# Mutations in a minibinder against a Bacillota nucleotidyltransferase domain-containing protein

Target, a nucleotidyltransferase domain-containing protein from Bacillota: MSVTRFVNRERVIELLRQCARQLVASIPDTRVYLFGSYATGRPTPRSDADVAVVIRGPLPSSPAYPAEVERLARDIFLQAPVPVDLFVFTEAEFREGAQTGKGVAGVAARHGIPL

Starting binder: EDIFFDEEIYEFYMKYRKKMSPRARREAIRIIKKNKKLYQLSGSPLSRAYKFSGDYETYKRIWRKLRRYYVRLALEELRKLLQ

This is the structural model for those sequences.
């Protein structure tokens, strides 16, 4: 329906939740959080959505696994109604972000909302 | 409709869409989608660099510069389509 200039915050979040559900269905060990202006403030029409993907539980032994998660997530979130700034974290990295408050991890872990 | 990643591209398309044939509109959409994809993919190394350190506001400023670059490319291609 809507053109991007008139899509409101709640509509964008709804469509991002659809993307997040698709990712979690594909990789059940993931959780998705929205942060930045869409999560905590008043986004502008020029705002990108900031999205954190957290890999939970024991990691597979493959060193390529986090990169595979990132690739799939980026493909899924290309469907989003706004551009998406995507960050992939392990659960340990996300917890450290919450403890330190530093970097993008700190913003995401302290202020992110679940999708 | 969710292809417009920047207000400038949206305004350009809406201003000229009535003058475009259906074929030209399809080509315009392809150009916009291509540049949106390139913009989104260009950020992967930058996002990894800023995960745990660096200033979040500096990161966002760099992202906005990349966005302006791909907007400029998209508009250049769209202008050529209308010539």
């Amino acid at each position: 329906m809507s053109v991007t200039r008139f899509v409101n915050r709640e509509r964008v979040i709804e469509l991002l939740r659809q993307c997040a559900r698709q990712l979690v269905a594909s990789i059940p060990d993931t959780r998705v959080y929205l942060f930045g202006s869409y999560a905590t403030g008043r986004p502008t029409p020029r705002s990108d959505a900031d999205v954190a993907v957290v890999i939970r539980g024991p990691l597979p032994s493959s060193p390529a696994y986090p990169a595979e998660v990132e690739r799939l997530a980026r493909d899924i979130f290309l469907q989003a109604p706004v551009p998406v700034d995507l960050f992939v974290f392990t659960e340990a990295e996300f917890r450290e972000g919450a403890q330190t408050g530093k970097g993008v991890a700190g913003v995401a872990a302290r202020h992110g909302i679940p999708l | 409709e969710d292809i417009f990643f920047d207000e400038e591209i949206y305004e350009f398309y809406m201003k000229y869409r009535k003058k475009m044939s259906p074929r030209a509109r399809r080509e315009a959409i392809r150009i916009i989608k291509k540049n949106k994809k390139l913009y989104q993919l260009s950020g992967s190394p930058l996002s990894r660099a800023y995960k745990f350190s660096g200033d979040y506001e500096t990161y966002k400023r760099i992202w906005r510069k990349l966005r302006r670059y791909y907007v400029r490319l998209a508009l250049e291609e769209l202008r050529k389509l209308l010539q």

All structures and binding outcomes here were computed rather than measured, and these predictions may be mistaken.

## The second helix and its neighbors

The first trial made Ser44Asp + Tyr50Leu in the binder's second helix. Ser44 had hydrogen-bonded to target Glu70, and Tyr50 had shared a backbone hydrogen bond with target Val104. Once both mutations were made, the binder was predicted to grip the target more loosely than the starting design. The variant could not be placed reliably on the target and was discarded. An aspartate facing Glu70 might have been repelled, although its effect could not be separated from that of the leucine.

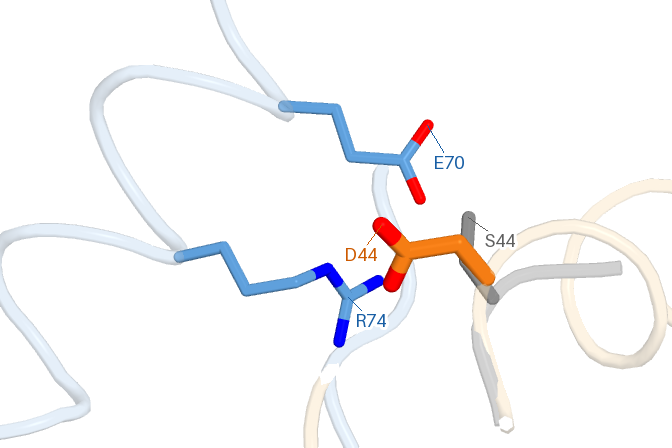
Ser44Asp is shown near target Glu70 and Arg74, with the old side chain in gray, the new one in orange and target residues in blue. The close-ups each come from a single predicted structure, whose polar contacts are dashed; the discussion ignores those that don't recur across predictions.

The next trial combined Glu1Met + Lys51Thr. Binder Glu1 had no steady partner, whereas Lys51 formed a salt bridge with target Glu93, lay against Phe89 and hydrogen-bonded to the backbone of Val88, Val104 and Ala105. Binding was predicted to weaken relative to the starting design, which was retained. No dependable binding arrangement emerged. The threonine was the likelier cause, since it has neither the reach nor the charge of lysine.

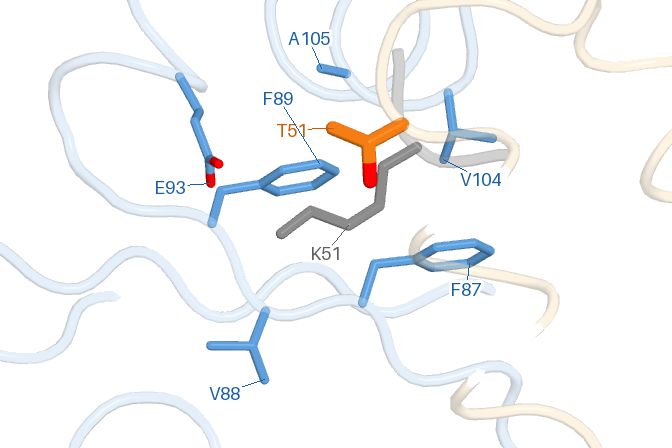
Lys51Thr is shown with target Phe87, Val88, Phe89, Glu93, Val104 and Ala105.

Glu1Gln + Gln40Met changed the same free terminal residue and a glutamine that rested on target Leu78. Predicted affinity after these mutations stood above that of the starting design, and the variant became the best design so far. Gln1 only grazed target Gln79. Met40 kept the Leu78 contact, reached target Pro83 and Val84, and made a backbone hydrogen bond to Arg74. A flexible, nonpolar side chain plausibly suited this patch, but the gain could not be assigned to either mutation alone.

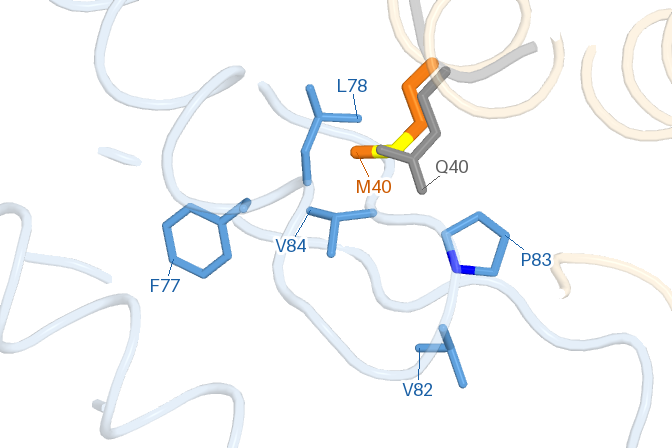
Gln40Met is shown with target Phe77, Leu78, Val82, Pro83 and Val84.

Lys51Phe + Ser53Thr replaced the binder lysine paired with target Glu93 and a loop serine that brushed target Gly103. With these mutations, the binder was expected to hold the target far more loosely than the best design so far, and both were dropped. Its position on the target became uncertain. Like threonine, phenylalanine at position 51 could not supply the salt bridge, which suggested that the lysine mattered, though it was never changed alone.

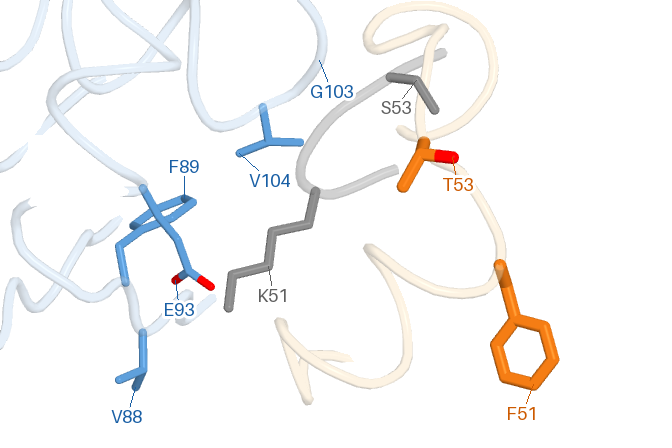
Lys51Phe + Ser53Thr is shown laid onto the earlier design's pose, with target Val88, Phe89, Glu93, Gly103 and Val104.

## The third helix and the contacts around target Val104

Tyr50Leu + Arg67Asp altered the binder's backbone partner of target Val104 and an arginine in the third helix. Arg67 had formed a salt bridge with target Asp48 and lain along Arg46, hydrogen-bonding to its backbone. Computed binding was greatly weakened relative to the best design so far, so neither mutation was kept. No trustworthy complex was obtained. Asp67 would have put a negative charge beside Asp48, but Tyr50Leu may also have contributed.

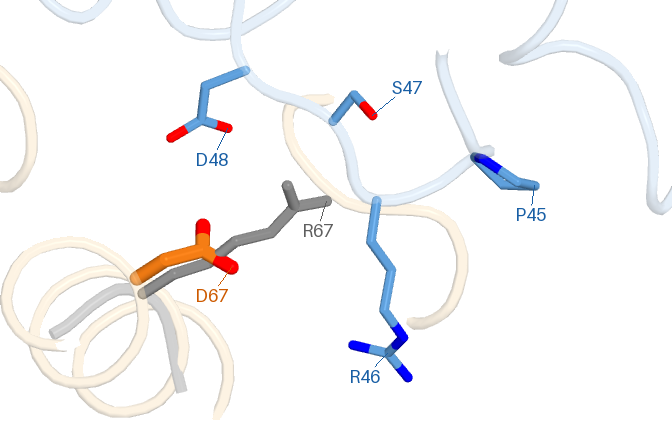
Arg67Asp is shown with target Pro45, Arg46, Ser47 and Asp48.

Tyr50Gln was then tried alone, at the binder residue whose backbone bonded to target Val104. Modelled affinity fell below that of the best design so far, and the tyrosine stayed. Again the binder had no well-defined placement. The contacts did not explain this, because glutamine offers the same backbone groups. The ring may have supported the binder's own fold, which would also fit both variants carrying leucine here.

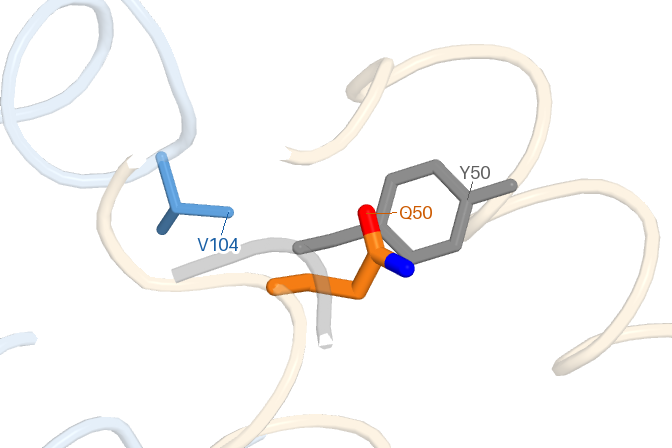
Tyr50Gln is shown beside target Val104.

Tyr56Trp enlarged a binder ring that lay against target Phe35 and Val107 and hydrogen-bonded to Asp50. After this mutation, the binder was predicted to grip about as tightly as the best design so far, which was left as it was. Trp56 touched Phe35 and Val104 but lacked the bond to Asp50, and binder Arg67 sat near the like-charged target Arg46. The site appeared to accept either aromatic residue.

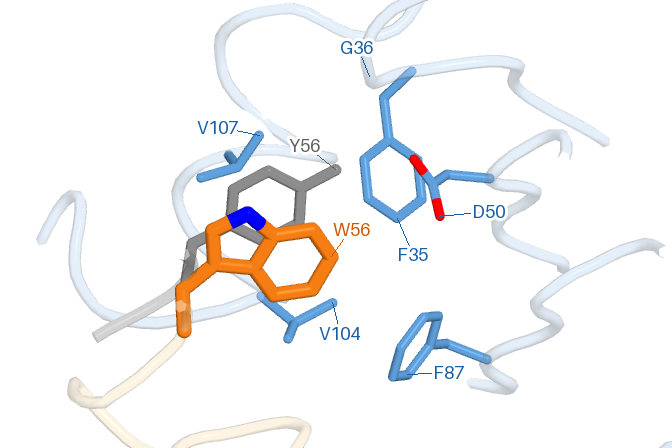
Tyr56Trp is shown with target Phe35, Gly36, Asp50, Phe87, Val104 and Val107.

## The N-terminal strand and flanking contacts

Phe5Val + Leu41Lys replaced a binder phenylalanine resting on target Pro83 and a leucine in marginal contact with target Arg74. Predicted binding improved relative to the best design so far, and both mutations were carried forward. Val5 met target Val3 and made a backbone hydrogen bond with Thr4. Binder Asp2 and Ile3 gained hydrogen bonds to target Ser2, while Lys41 still only skimmed Arg74. Valine favors extended backbones and may have helped the two N-terminal strands pair, although its share of the gain was not isolated.

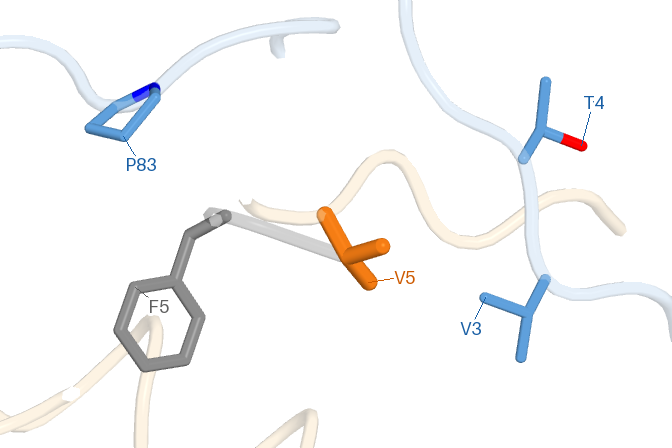
Phe5Val is shown with target Val3, Thr4 and Pro83.

Met40Gln restored the original residue where the binder's methionine touched target Arg74, Leu78 and Val84. Expected affinity stood about level with that of the best design so far, and Met40 was retained. Gln40 contacted only Leu78. The methionine's wider contacts thus seemed to add little in this background, a caution against crediting it with the earlier improvement.

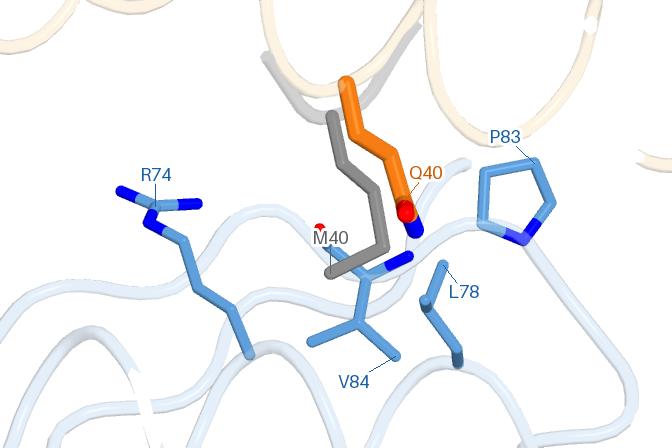
Met40Gln is shown with target Arg74, Leu78, Pro83 and Val84.

Val5Pro + Arg67Lys changed the binder valine adjoining target Val3 and Thr4, and the arginine touching target Arg46 and Pro83. The resulting binder was computed to hold on about as tightly as the best design so far and was not adopted. Pro5, which has no backbone NH, merely brushed Pro83, and the bonds to target Ser2 disappeared. Lys67 kept the hydrogen bond to the Arg46 backbone and formed a salt bridge with Asp48. A positive charge probably sufficed at position 67, and the strand pairing was either dispensable or compensated for.

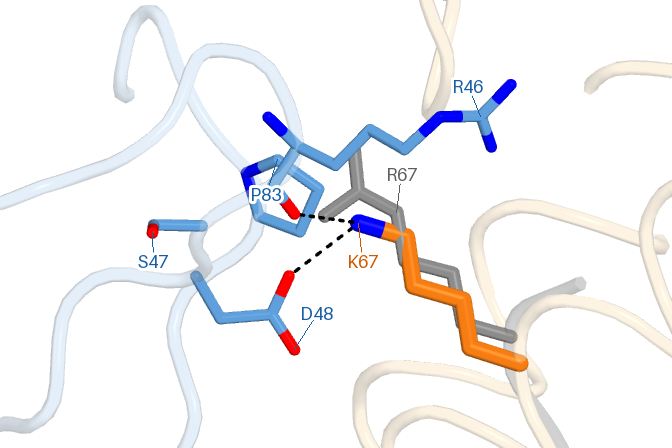
Arg67Lys is shown with target Arg46, Ser47, Asp48 and Pro83.

Ile29Tyr + Phe52Tyr replaced a binder isoleucine at the fringe of target Val3 and a phenylalanine set against target Phe89, Glu93 and Ala105. Binding was predicted to be weaker than for the best design so far, and the pair was set aside. Tyr29 reached target Met1, but Tyr52 lost Phe89, and binder Tyr50 lost its backbone bond to Val104. The added hydroxyl at position 52 may have displaced the loop, though Tyr29 could not be ruled out.

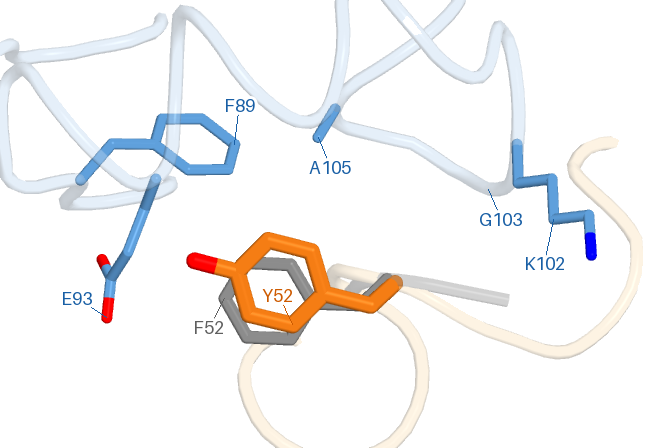
Phe52Tyr is shown with target Phe89, Glu93, Lys102, Gly103 and Ala105.

## The target's aspartates and the interface edges

Lys15Arg + Trp63Arg changed a binder lysine with no lasting target contact and a tryptophan that only grazed target Asp85. Predicted affinity rose far above that of the best design so far, and both mutations were kept. Arg15 remained unengaged, whereas Arg63 formed salt bridges with target Asp48 and Asp85. Placing a positive charge among these acids was the likeliest explanation, although it was not tested alone. The binder's hydrogen bonds to target Ser2 were lost despite the gain.

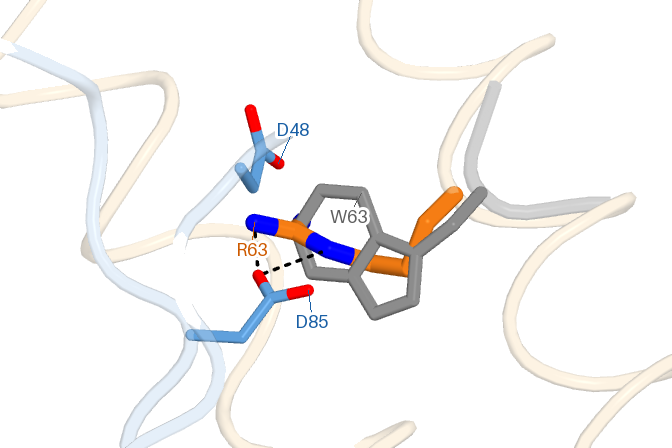
Trp63Arg is shown with target Asp48 and Asp85.

Lys37Arg exchanged a binder lysine that leaned on target Leu78. With the arginine in place, the modelled grip was about as tight as that of the best design so far, so the lysine remained. Arg37 touched the same leucine, and binder Ser47 gained a hydrogen bond to the backbone of target Leu86. Either side chain could presumably offer Leu78 its nonpolar stem.

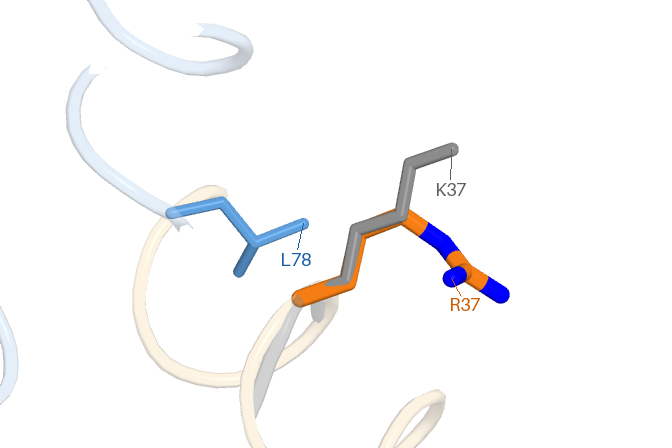
Lys37Arg is shown beside target Leu78.

Ser44Asn + Lys60Tyr replaced the binder serine bonded to target Glu70 and a lysine that formed salt bridges with target Asp50 and Asp85. Computed binding weakened relative to the best design so far, and neither mutation was adopted. Tyr60 offered only a hydrogen bond to Asp50. Asn44 bonded to target Arg74 instead of Glu70, and binder Arg48 came close to the like-charged Arg74. Both the lost charge pairing and this rearrangement may have been costly.

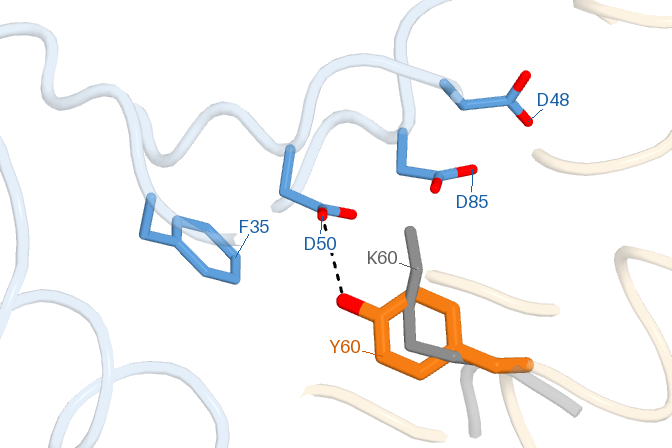
Lys60Tyr is shown with target Phe35, Asp48, Asp50 and Asp85.

Tyr59Phe removed the hydroxyl from a binder ring lying against target Asp85 and Phe87. Expected affinity stood above that of the best design so far, and the mutation was carried forward. Phe59 kept both partners. Binder Asp2 regained target Ser2 and Thr4, while the salt bridges from binder Lys60 to Asp85 and from Arg63 to Asp48 were lost. These shifts did not clearly explain the gain, but the hydroxyl may have been costly to bury without a partner.

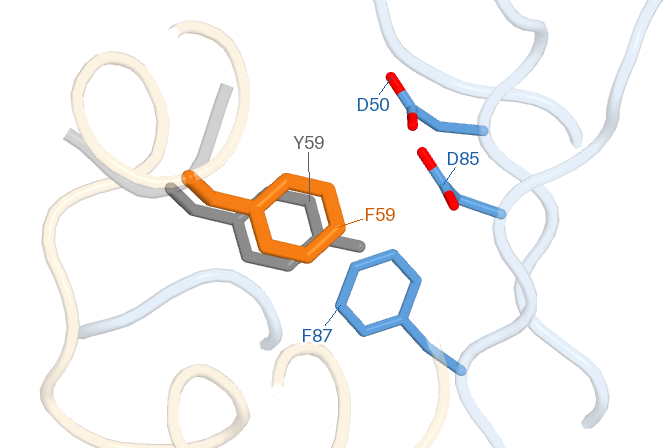
Tyr59Phe is shown with target Asp50, Asp85 and Phe87.

Ile3Val + Glu11Arg changed a binder isoleucine that touched target Met1 and paired with the backbone of Ser2 and Thr4, along with a glutamate lacking any steady partner. The variant was predicted to bind about as tightly as the best design so far and was not kept. Val3 preserved the backbone bonds but lost Met1. Arg11 made no lasting contact, though binder Glu8 gained a salt bridge with target Arg46. The pairing probably depended little on the size of this branched side chain.

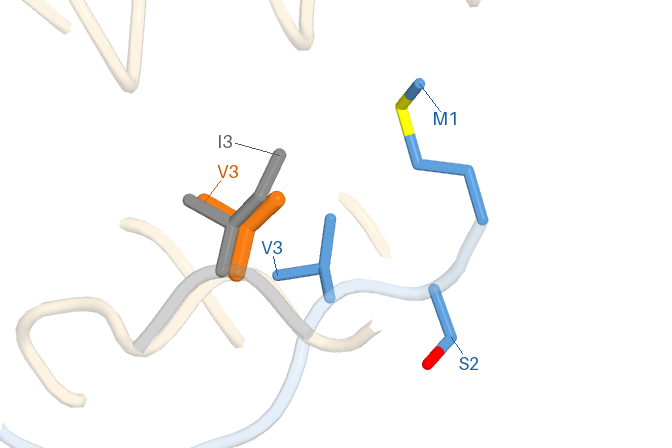
Ile3Val is shown with target Met1, Ser2 and Val3.

## The interface as a whole

The best design overall carried Glu1Gln + Phe5Val + Lys15Arg + Gln40Met + Leu41Lys + Tyr59Phe + Trp63Arg. It was predicted to bind far better than the starting design, with a confidently modelled interface.

Final binder: QDIFVDEEIYEFYMRYRKKMSPRARREAIRIIKKNKKLYMKSGSPLSRAYKFSGDYETFKRIRRKLRRYYVRLALEELRKLLQ

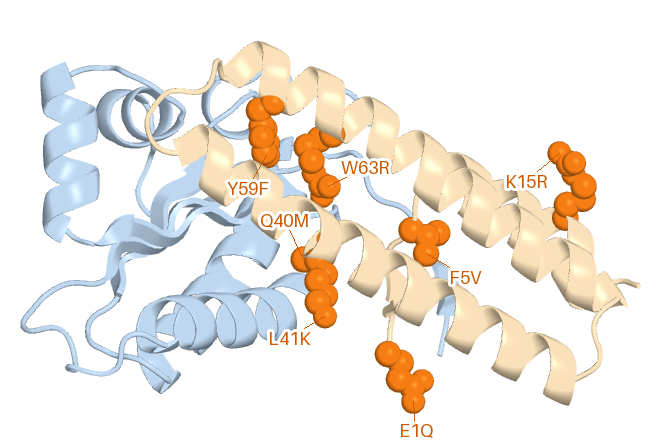
The whole final complex is shown with the target in pale blue, the binder in pale orange and side chains that differ from the start as orange spheres.

The predictions favored positive charges on the binder's third helix facing target Asp48, Asp50 and Asp85: Lys60, Arg63, and arginine or lysine at position 67. Beside these, they favored phenylalanine over tyrosine at position 59 and accepted tyrosine or tryptophan at 56. They also favored keeping binder Tyr50, Lys51 and Phe52 along target Phe89, Glu93, Val104 and Ala105, and a small serine at 44 facing Glu70. Binder positions 3, 5, 37 and 40 tolerated the alternatives tried.

The changes to avoid were aspartate at binder position 44 or 67, asparagine at 44, loss of the charge at 51 or 60, a nonaromatic residue at 50 and tyrosine at 52. Of these, only the loss of Tyr50 was tested alone, so the other cautions rested on paired mutations.